# Nanobody replacements against a Rickettsia DUF1543 protein

The binder, a 114-residue nanobody (VHH), covers a surface where helix and strand meet on a DUF1543 domain-containing protein from an unclassified Rickettsia. The patch mixes hydrophobic side chains with charged ones and includes an exposed stretch of backbone.

Target sequence, possibly one domain of the protein: MKFFENQNNNKPKLFIFYLGGKIEKCNIEIHDVIFVVGQTDIEIANKIKEKWIGSIKSLHIDSWFMIENVDGFEIEVNQDKIKSTSNNLFLLI

Starting nanobody: QVQLVESGGGLVQAEGSLRLSCLVSGDVGGGLLAGWYRQAPGKQREFVARIDLVDYPEYADSVRGRFTISKDNSKKTLYLQMGSLQPEDTAVYYCRLRSNGAYWGQGTQVTVSS

The predicted pose of the binder on its target:
Amino acid sequence: MKFFENQNNNKPKLFIFYLGGKIEKCNIEIHDVIFVVGQTDIEIANKIKEKWIGSIKSLHIDSWFMIENVDGFEIEVNQDKIKSTSNNLFLLI
Amino acid sequence: QVQLVESGGGLVQAEGSLRLSCLVSGDVGGGLLAGWYRQAPGKQREFVARIDLVDYPEYADSVRGRFTISKDNSKKTLYLQMGSLQPEDTAVYYCRLRSNGAYWGQGTQVTVSS
Repeated sequence: MKFFENQNNNKPKLFIFYLGGKIEKCNIEIHDVIFVVGQTDIEIANKIKEKWIGSIKSLHIDSWFMIENVDGFEIEVNQDKIKSTSNNLFLLI
Repeated sequence: QVQLVESGGGLVQAEGSLRLSCLVSGDVGGGLLAGWYRQAPGKQREFVARIDLVDYPEYADSVRGRFTISKDNSKKTLYLQMGSLQPEDTAVYYCRLRSNGAYWGQGTQVTVSS
């Protein structure tokens, strides 16, 4: 299903995904937690598949969360790529 | 606003096939879980099938092997291909979308005659 962005979604968003699936030749299910920055469902899906280490056929999303606020602080994605020599991103959980 | 419009229901003979469509309009967030539910008269609404953002399908045991869920992102459409239909598949079928909220369509009637 294709999902379109509106004006409120024209900036990249930060997501956490809890992934499940299998590694080739292994019958044990594995899980991973990944961070993904993206704007569109297609972009995000492609990044998930790229970061997944198991078989794509078995890959599924167990849960996800869009990170907008942590401990009362707003979290935003800067649209500029990393270009500062002194700045750090801190995620407070 | 998000709207879901189901189509493709109707009357079909047992062992027949139908393809349901759900057109999604409006702005929806990422990580969306899309699926189909059904409700027969006098029964609770039950899960039929769902598909996640990375195209992983899940099915109720009662339809596994007979129904196939799919989506077409270019058409903003969710599909349910129903094969080997039986009278117990008679129900109103609802499209469901879960994103920043849960959205339901109005439903489409599927009637399977013996």

Numbering is sequential along each chain and follows no antibody scheme. At the start, the binder's CDR2 loop, from D52 to Y56, lies against target F17, the helical stretch from D41 to K49, and the segment from S58 to I61.

Every structure and outcome here comes from a model's prediction, and none is measured in a laboratory. All replacements are in the binder, and each mutant is compared with the parent sequence, meaning the best design up to that point.

## 1. D55F

D55F is predicted to bind far worse. In the parent, this CDR2 aspartate forms a salt bridge with target K49, and with phenylalanine the model cannot place the binder reliably. An uncharged ring cannot pair with lysine as a carboxylate does, so the lost salt bridge is a likely cause.

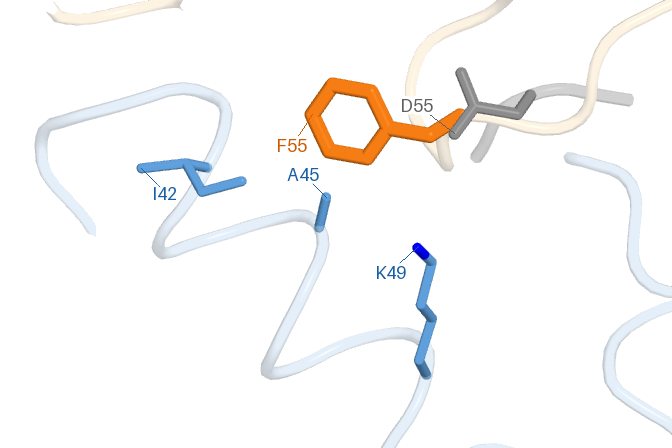
D55F near target I42, A45 and K49, with the old side chain gray, the new one orange and target residues blue. In every panel, a dashed line is a polar contact in that particular model; a bond that most other predictions lack is treated as absent in the text.

## 2. D27L

D27L leaves predicted affinity about the same. The CDR1 aspartate only grazes target N9, and leucine makes no consistent contact. The position appears too peripheral for its charge to matter much.

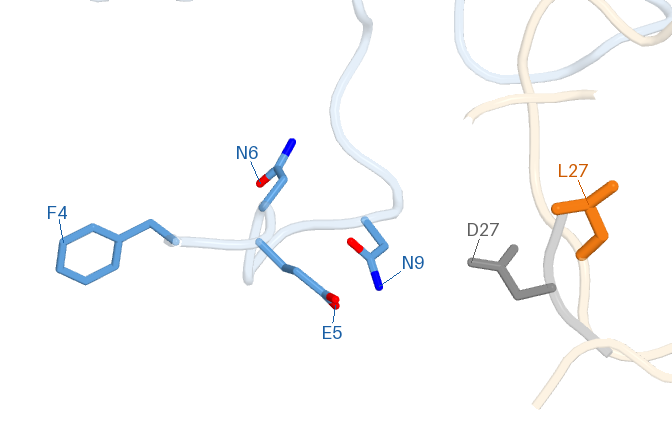
D27L with target F4, E5, N6 and N9.

## 3. G29R

G29R is predicted to bind about as well as the parent. The CDR1 glycine brushes target D41, whereas arginine rests against target K2 and brings its positive charge near both K2 and K13. Added contact and repulsion may cancel, or both may be weak.

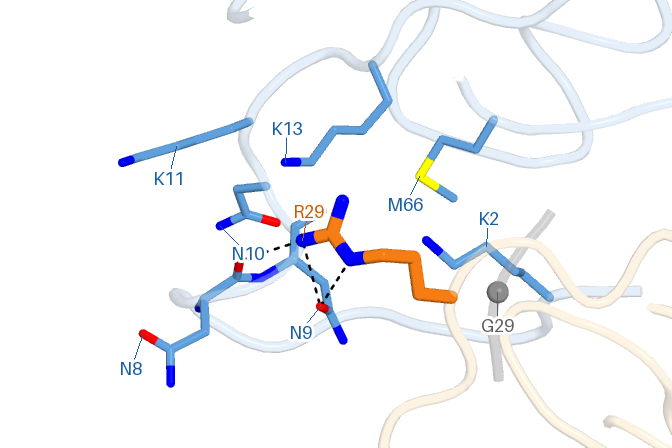
G29R among target residues including K2, N9, K13 and M66.

## 4. V54Y

V54Y is predicted to destabilize the complex severely. The valine, in the middle of CDR2, nestles among target I48, K49, L59, H60 and I61. With tyrosine, no dependable binding arrangement emerges. A large, rigid ring probably cannot fit a space that suits a compact branched side chain.

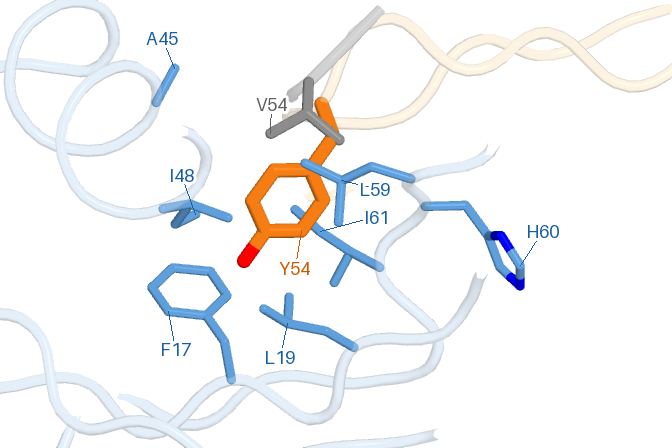
V54Y laid onto the parent's pose, near target residues including I48, L59, H60 and I61.

## 5. L53R/Y56L

Predicted affinity is much lower for L53R/Y56L. In the parent's CDR2, L53 lies against target F17, D41, I44 and A45, while Y56 covers target S58, L59 and H60. The mutant's placement is too uncertain to read contacts from. Arginine brings charge into a mostly nonpolar site and leucine removes a broad ring, but either could be responsible.

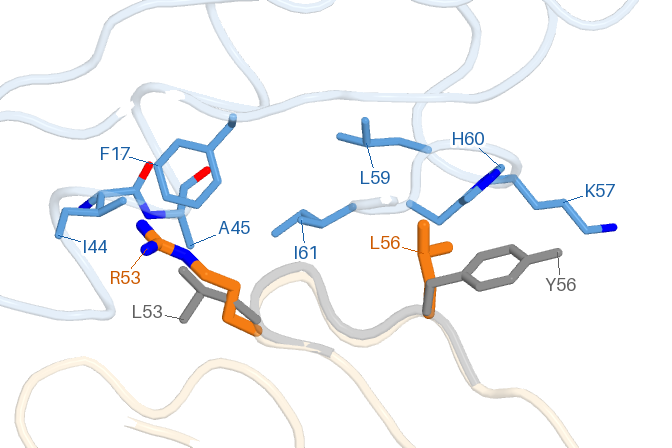
L53R/Y56L laid onto the parent's pose, near target residues including F17, I44, A45 and H60.

## 6. L32I

L32I is predicted to bind better. Neither leucine nor isoleucine at this CDR1 position touches the target consistently in this comparison. The binder settles differently, however: its L33 and R98 now lean on target W64, and the backbone of its S99 hydrogen-bonds to the same tryptophan.

Isoleucine branches closer to the backbone than leucine does, which may alter the loop's shape and help CDR1 and CDR3 reach the target. L32I is carried forward into the parent sequence.

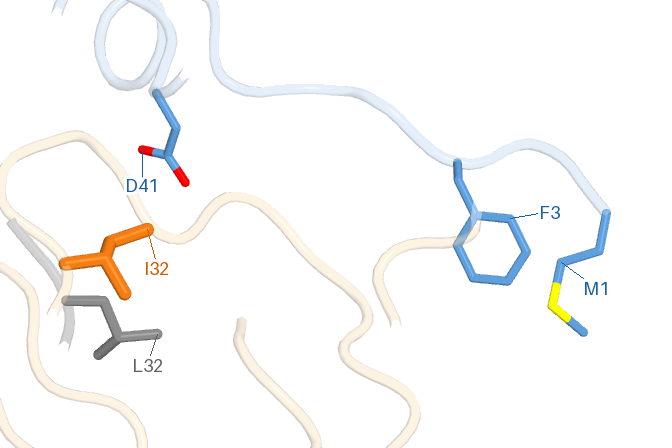
L32I with target M1, F3 and D41.

## 7. E58K

E58K makes little difference to predicted affinity. The CDR2 glutamate has no lasting contact, and lysine only skims target D62. The binder also moves, and its G31 backbone gains a hydrogen bond to target D41. Neither that bond nor the approach of opposite charges brings a net benefit, so E58 stays.

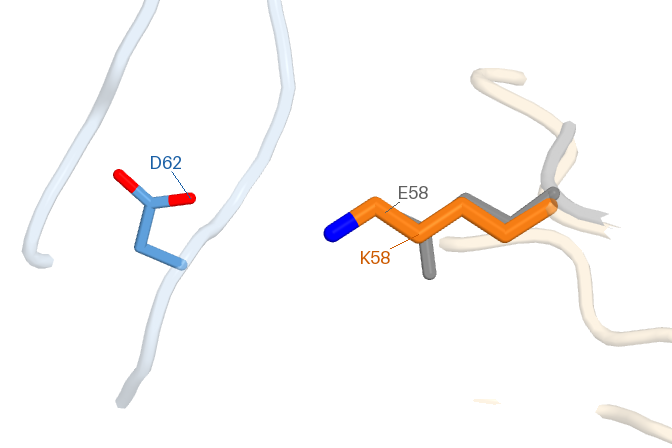
E58K beside target D62.

## 8. V54M

V54M is predicted to bind worse. Methionine keeps the valine's contacts with target I48, K49, L59 and I61 and also reaches target A45, so the contacts alone do not explain the decline. A longer, flexible side chain may fit less snugly or cost more to hold still.

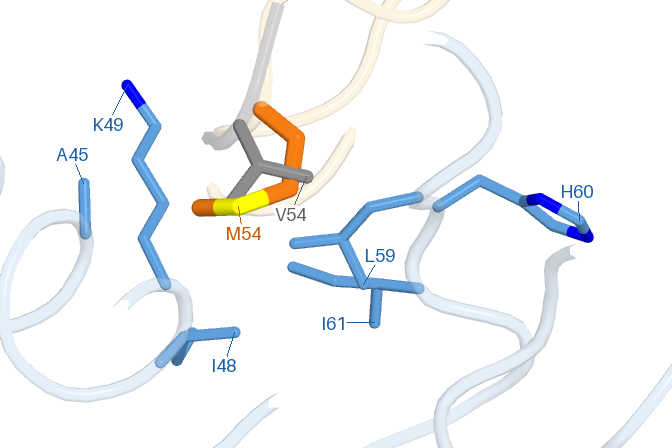
V54M among target A45, I48, K49, L59, H60 and I61.

## 9. V54I/Y56D

V54I/Y56D is predicted to destabilize the complex greatly. The parent's V54 sits among target I48, K49, L59 and I61, and its Y56 spans target S58 to H60. The model finds no trustworthy position for the mutant. Trading an aromatic ring for a small charged group is the more drastic change chemically, but isoleucine's extra bulk could also contribute.

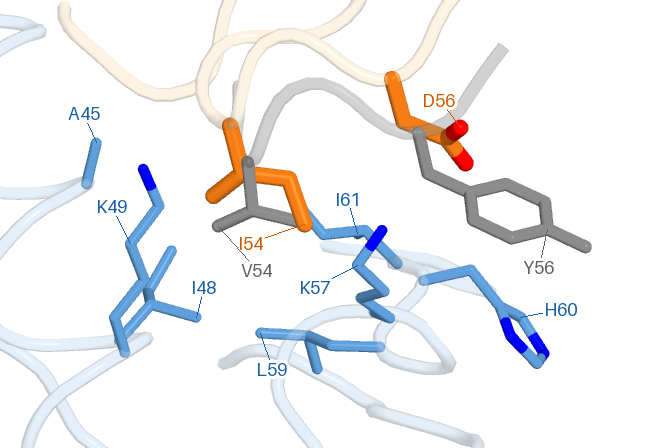
V54I/Y56D near target residues including I48, K49, L59 and H60.

## 10. G31P/V54S

With G31P/V54S, predicted affinity is far lower, and the modelled arrangement is unreliable. G31 has no regular target contact in the parent, though proline would restrict the CDR1 backbone. Serine puts a small polar group where V54 meets the nonpolar side chains of target I48, L59 and I61. The two effects cannot be separated here.

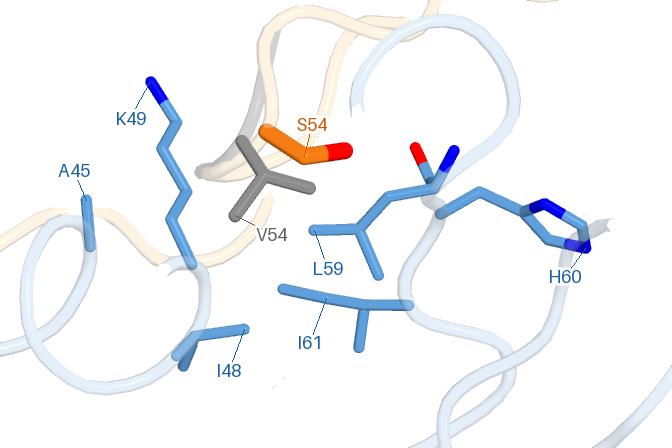
V54S laid onto the parent's pose, near target residues including I48, L59 and I61.

## 11. L53W

L53W is predicted to bind much worse. Leucine fits against the target helix at D41, I44 and A45, and tryptophan leaves the binder without a well-defined placement. Both residues are hydrophobic, which suggests that the site is sensitive to size and shape.

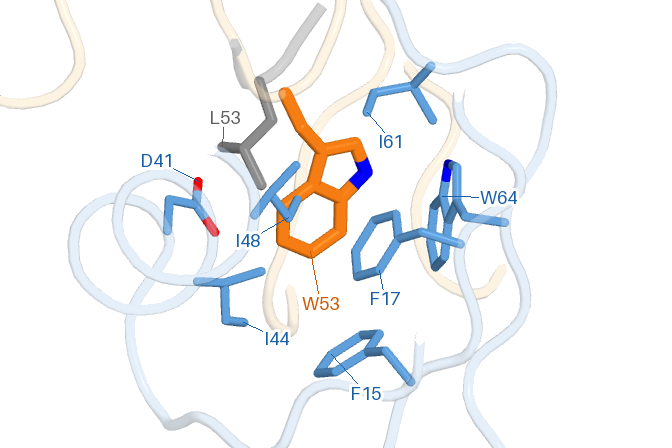
L53W among target residues including F17, D41, I44 and W64.

## 12. G31R/D52Y

G31R/D52Y is predicted to weaken binding sharply. The parent's G31 stays largely clear of the target, while its D52, in CDR2, touches target I61 and hydrogen-bonds to that residue's backbone. No credible complex is modelled for the mutant. Tyrosine is unlikely to reproduce the bond made by a short aspartate, although arginine may also disturb CDR1.

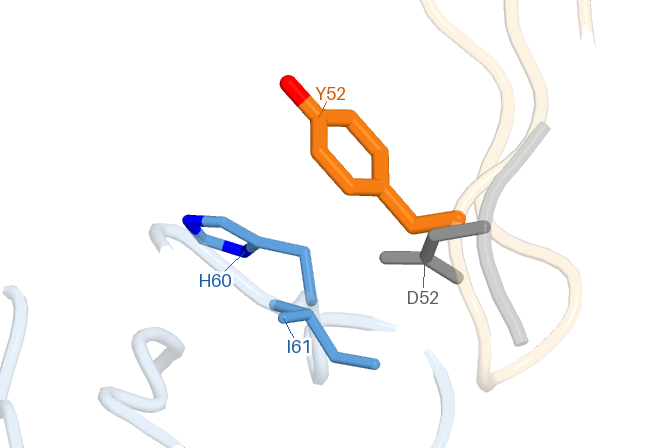
D52Y laid onto the parent's pose, beside target H60 and I61.

## 13. L33D/Y56N

Predicted affinity is much lower for L33D/Y56N. In CDR1, aspartate exchanges the leucine's nonpolar contact with target W64 for a hydrogen bond. In CDR2, asparagine still touches target H60 but gives up the tyrosine's hold on S58 and L59.

As the binder repositions, its G31 backbone gains a hydrogen bond to target D41, but its V54 leaves target I48 and its S99 loses the backbone bond to target W64. The new polar contacts apparently fail to make up for what is lost, with neither replacement singled out.

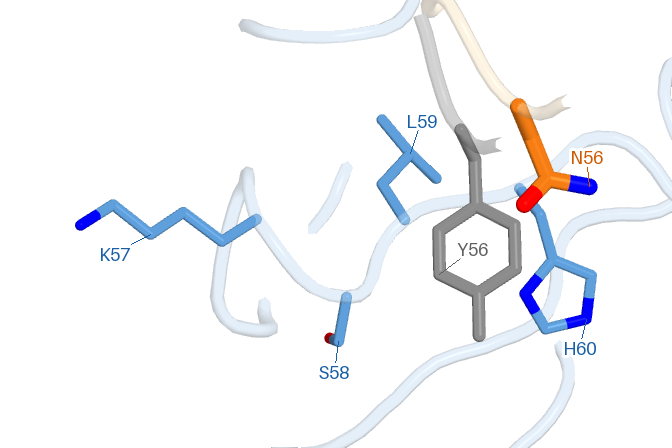
Y56N beside target K57, S58, L59 and H60.

## 14. D27E

D27E is predicted to leave the stability of the complex essentially unchanged. The longer glutamate turns a glancing contact with target N9 into a fuller one, with some movement of the binder. As with D27L, this edge position seems to contribute little, and the parent keeps D27.

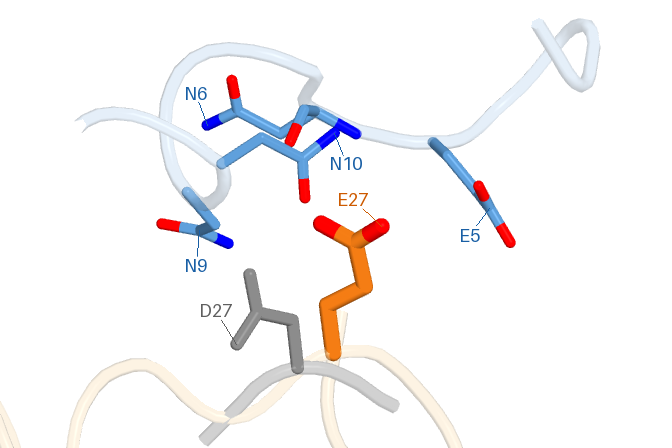
D27E with target E5, N6, N9 and N10.

## 15. R98L

R98L is predicted to bind far worse. The CDR3 arginine lies against target W64, whereas leucine keeps no regular contact. The binder shifts, losing both the backbone bond from its S99 to target W64 and the contact between its N100 and target M66. Arginine's length and flat, charged tip suit an aromatic partner, and that pairing may hold the rest of CDR3 in place.

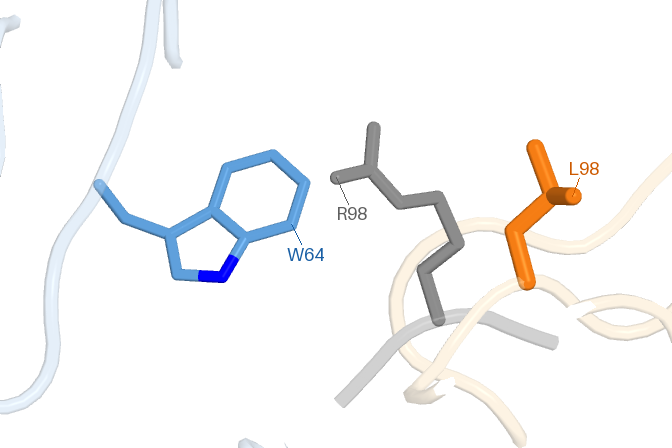
R98L beside target W64.

## 16. S99G/N100V

S99G/N100V is predicted to stabilize the complex. Both CDR3 positions keep their partners: glycine preserves the backbone hydrogen bond to target W64, and valine takes over the contact with target M66. The binder also adjusts so that, in CDR1, V28 meets target Q39 and T40 and the G29 backbone hydrogen-bonds to target D41.

Valine is a plausible nonpolar match for methionine, and glycine may let the loop relax, but neither is tested alone. Both replacements join L32I in the parent sequence.

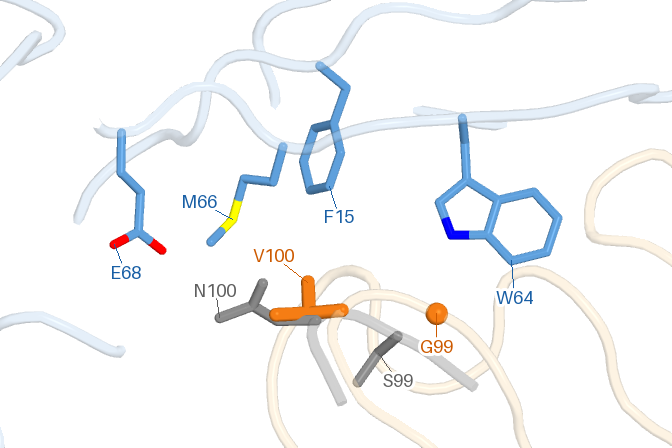
S99G/N100V with target F15, W64, M66 and E68.

## 17. I32Q/G99I

I32Q/G99I is predicted to destabilize the complex markedly. In the current parent, I32 is tucked among target F15, F17, I61 and W64, and G99 supplies the backbone bond to target W64. The mutant cannot be positioned with any certainty. Glutamine puts a polar amide into a hydrophobic cluster, and isoleucine may crowd or stiffen CDR3. Either or both could account for the result.

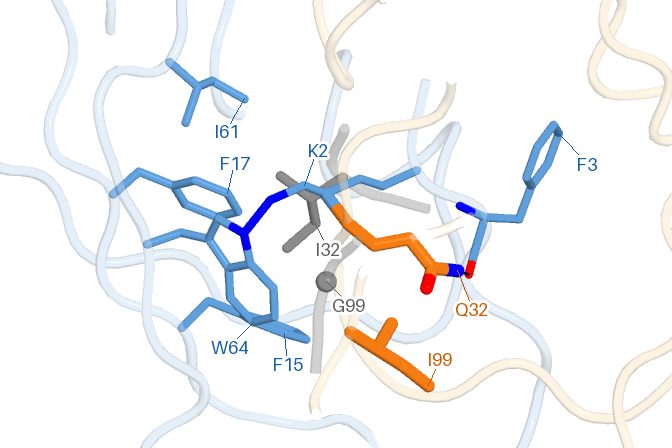
I32Q/G99I near target residues including F15, F17, I61 and W64.

## 18. I32P/R98L

For I32P/R98L, predicted affinity is far lower. Proline touches target W64 but loses the isoleucine's contacts with F15, F17 and I61, and leucine at binder position 98 again fails to engage W64. The binder moves, taking its V28 away from target Q39 and T40 and breaking the bond from its G29 backbone to target D41. R98L alone is predicted to be very costly in an earlier parent, so proline's share is unclear.

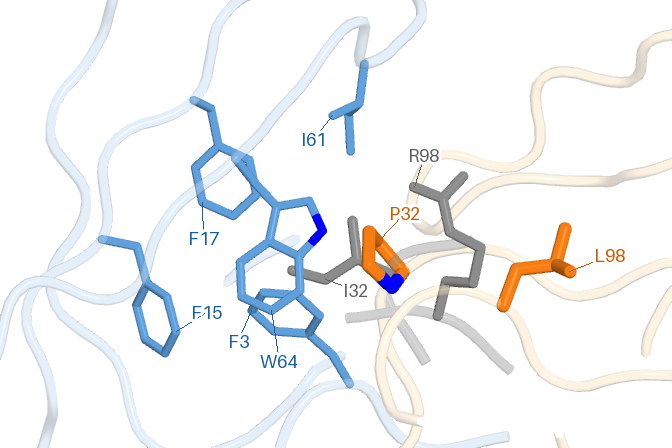
I32P/R98L with target F3, F15, F17, I61 and W64.

## The final design

The best design overall is mutant 16, which carries L32I/S99G/N100V. It is predicted to bind far better than the starting nanobody, and its interface is modelled with confidence. All three CDRs take part, and framework residue N73 touches target I42.

Final nanobody: QVQLVESGGGLVQAEGSLRLSCLVSGDVGGGILAGWYRQAPGKQREFVARIDLVDYPEYADSVRGRFTISKDNSKKTLYLQMGSLQPEDTAVYYCRLRGVGAYWGQGTQVTVSS

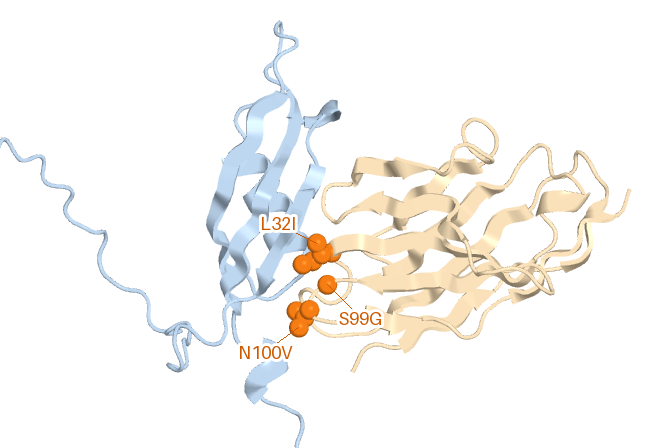
The whole final complex, with the target pale blue, the binder pale orange and the side chains that differ from the start as orange spheres.

## What this target wants from a binder

The predictions favor keeping the binder's CDR2 core intact. That means a medium aliphatic side chain at L53 against the target helix, a compact branched one at V54 between target I48, L59 and I61, and an acid at D55 for target K49. They also favor retaining D52 for the backbone of target I61 and the Y56 ring over target S58 to H60, although those two positions are only changed alongside others.

Around target W64, the predictions favor isoleucine at binder position 32, which ends up reaching target F15, F17 and I61 as well, and arginine at 98. The favored design also has nonpolar L33 on that tryptophan and the G99/V100 pair, which offers a backbone bond to W64 and a nonpolar partner for target M66. Binder V28 and G29 extend the interface to target Q39, T40 and D41.

The changes to avoid, according to the predictions, are bulkier side chains at binder positions 53 and 54, loss of the acid at 55, and loss of the arginine at 98. Polar replacements at the hydrophobic contacts also fare poorly, though always in double mutants. The replacements tried at binder positions 27, 29 and 58 are tolerated but bring no predicted gain.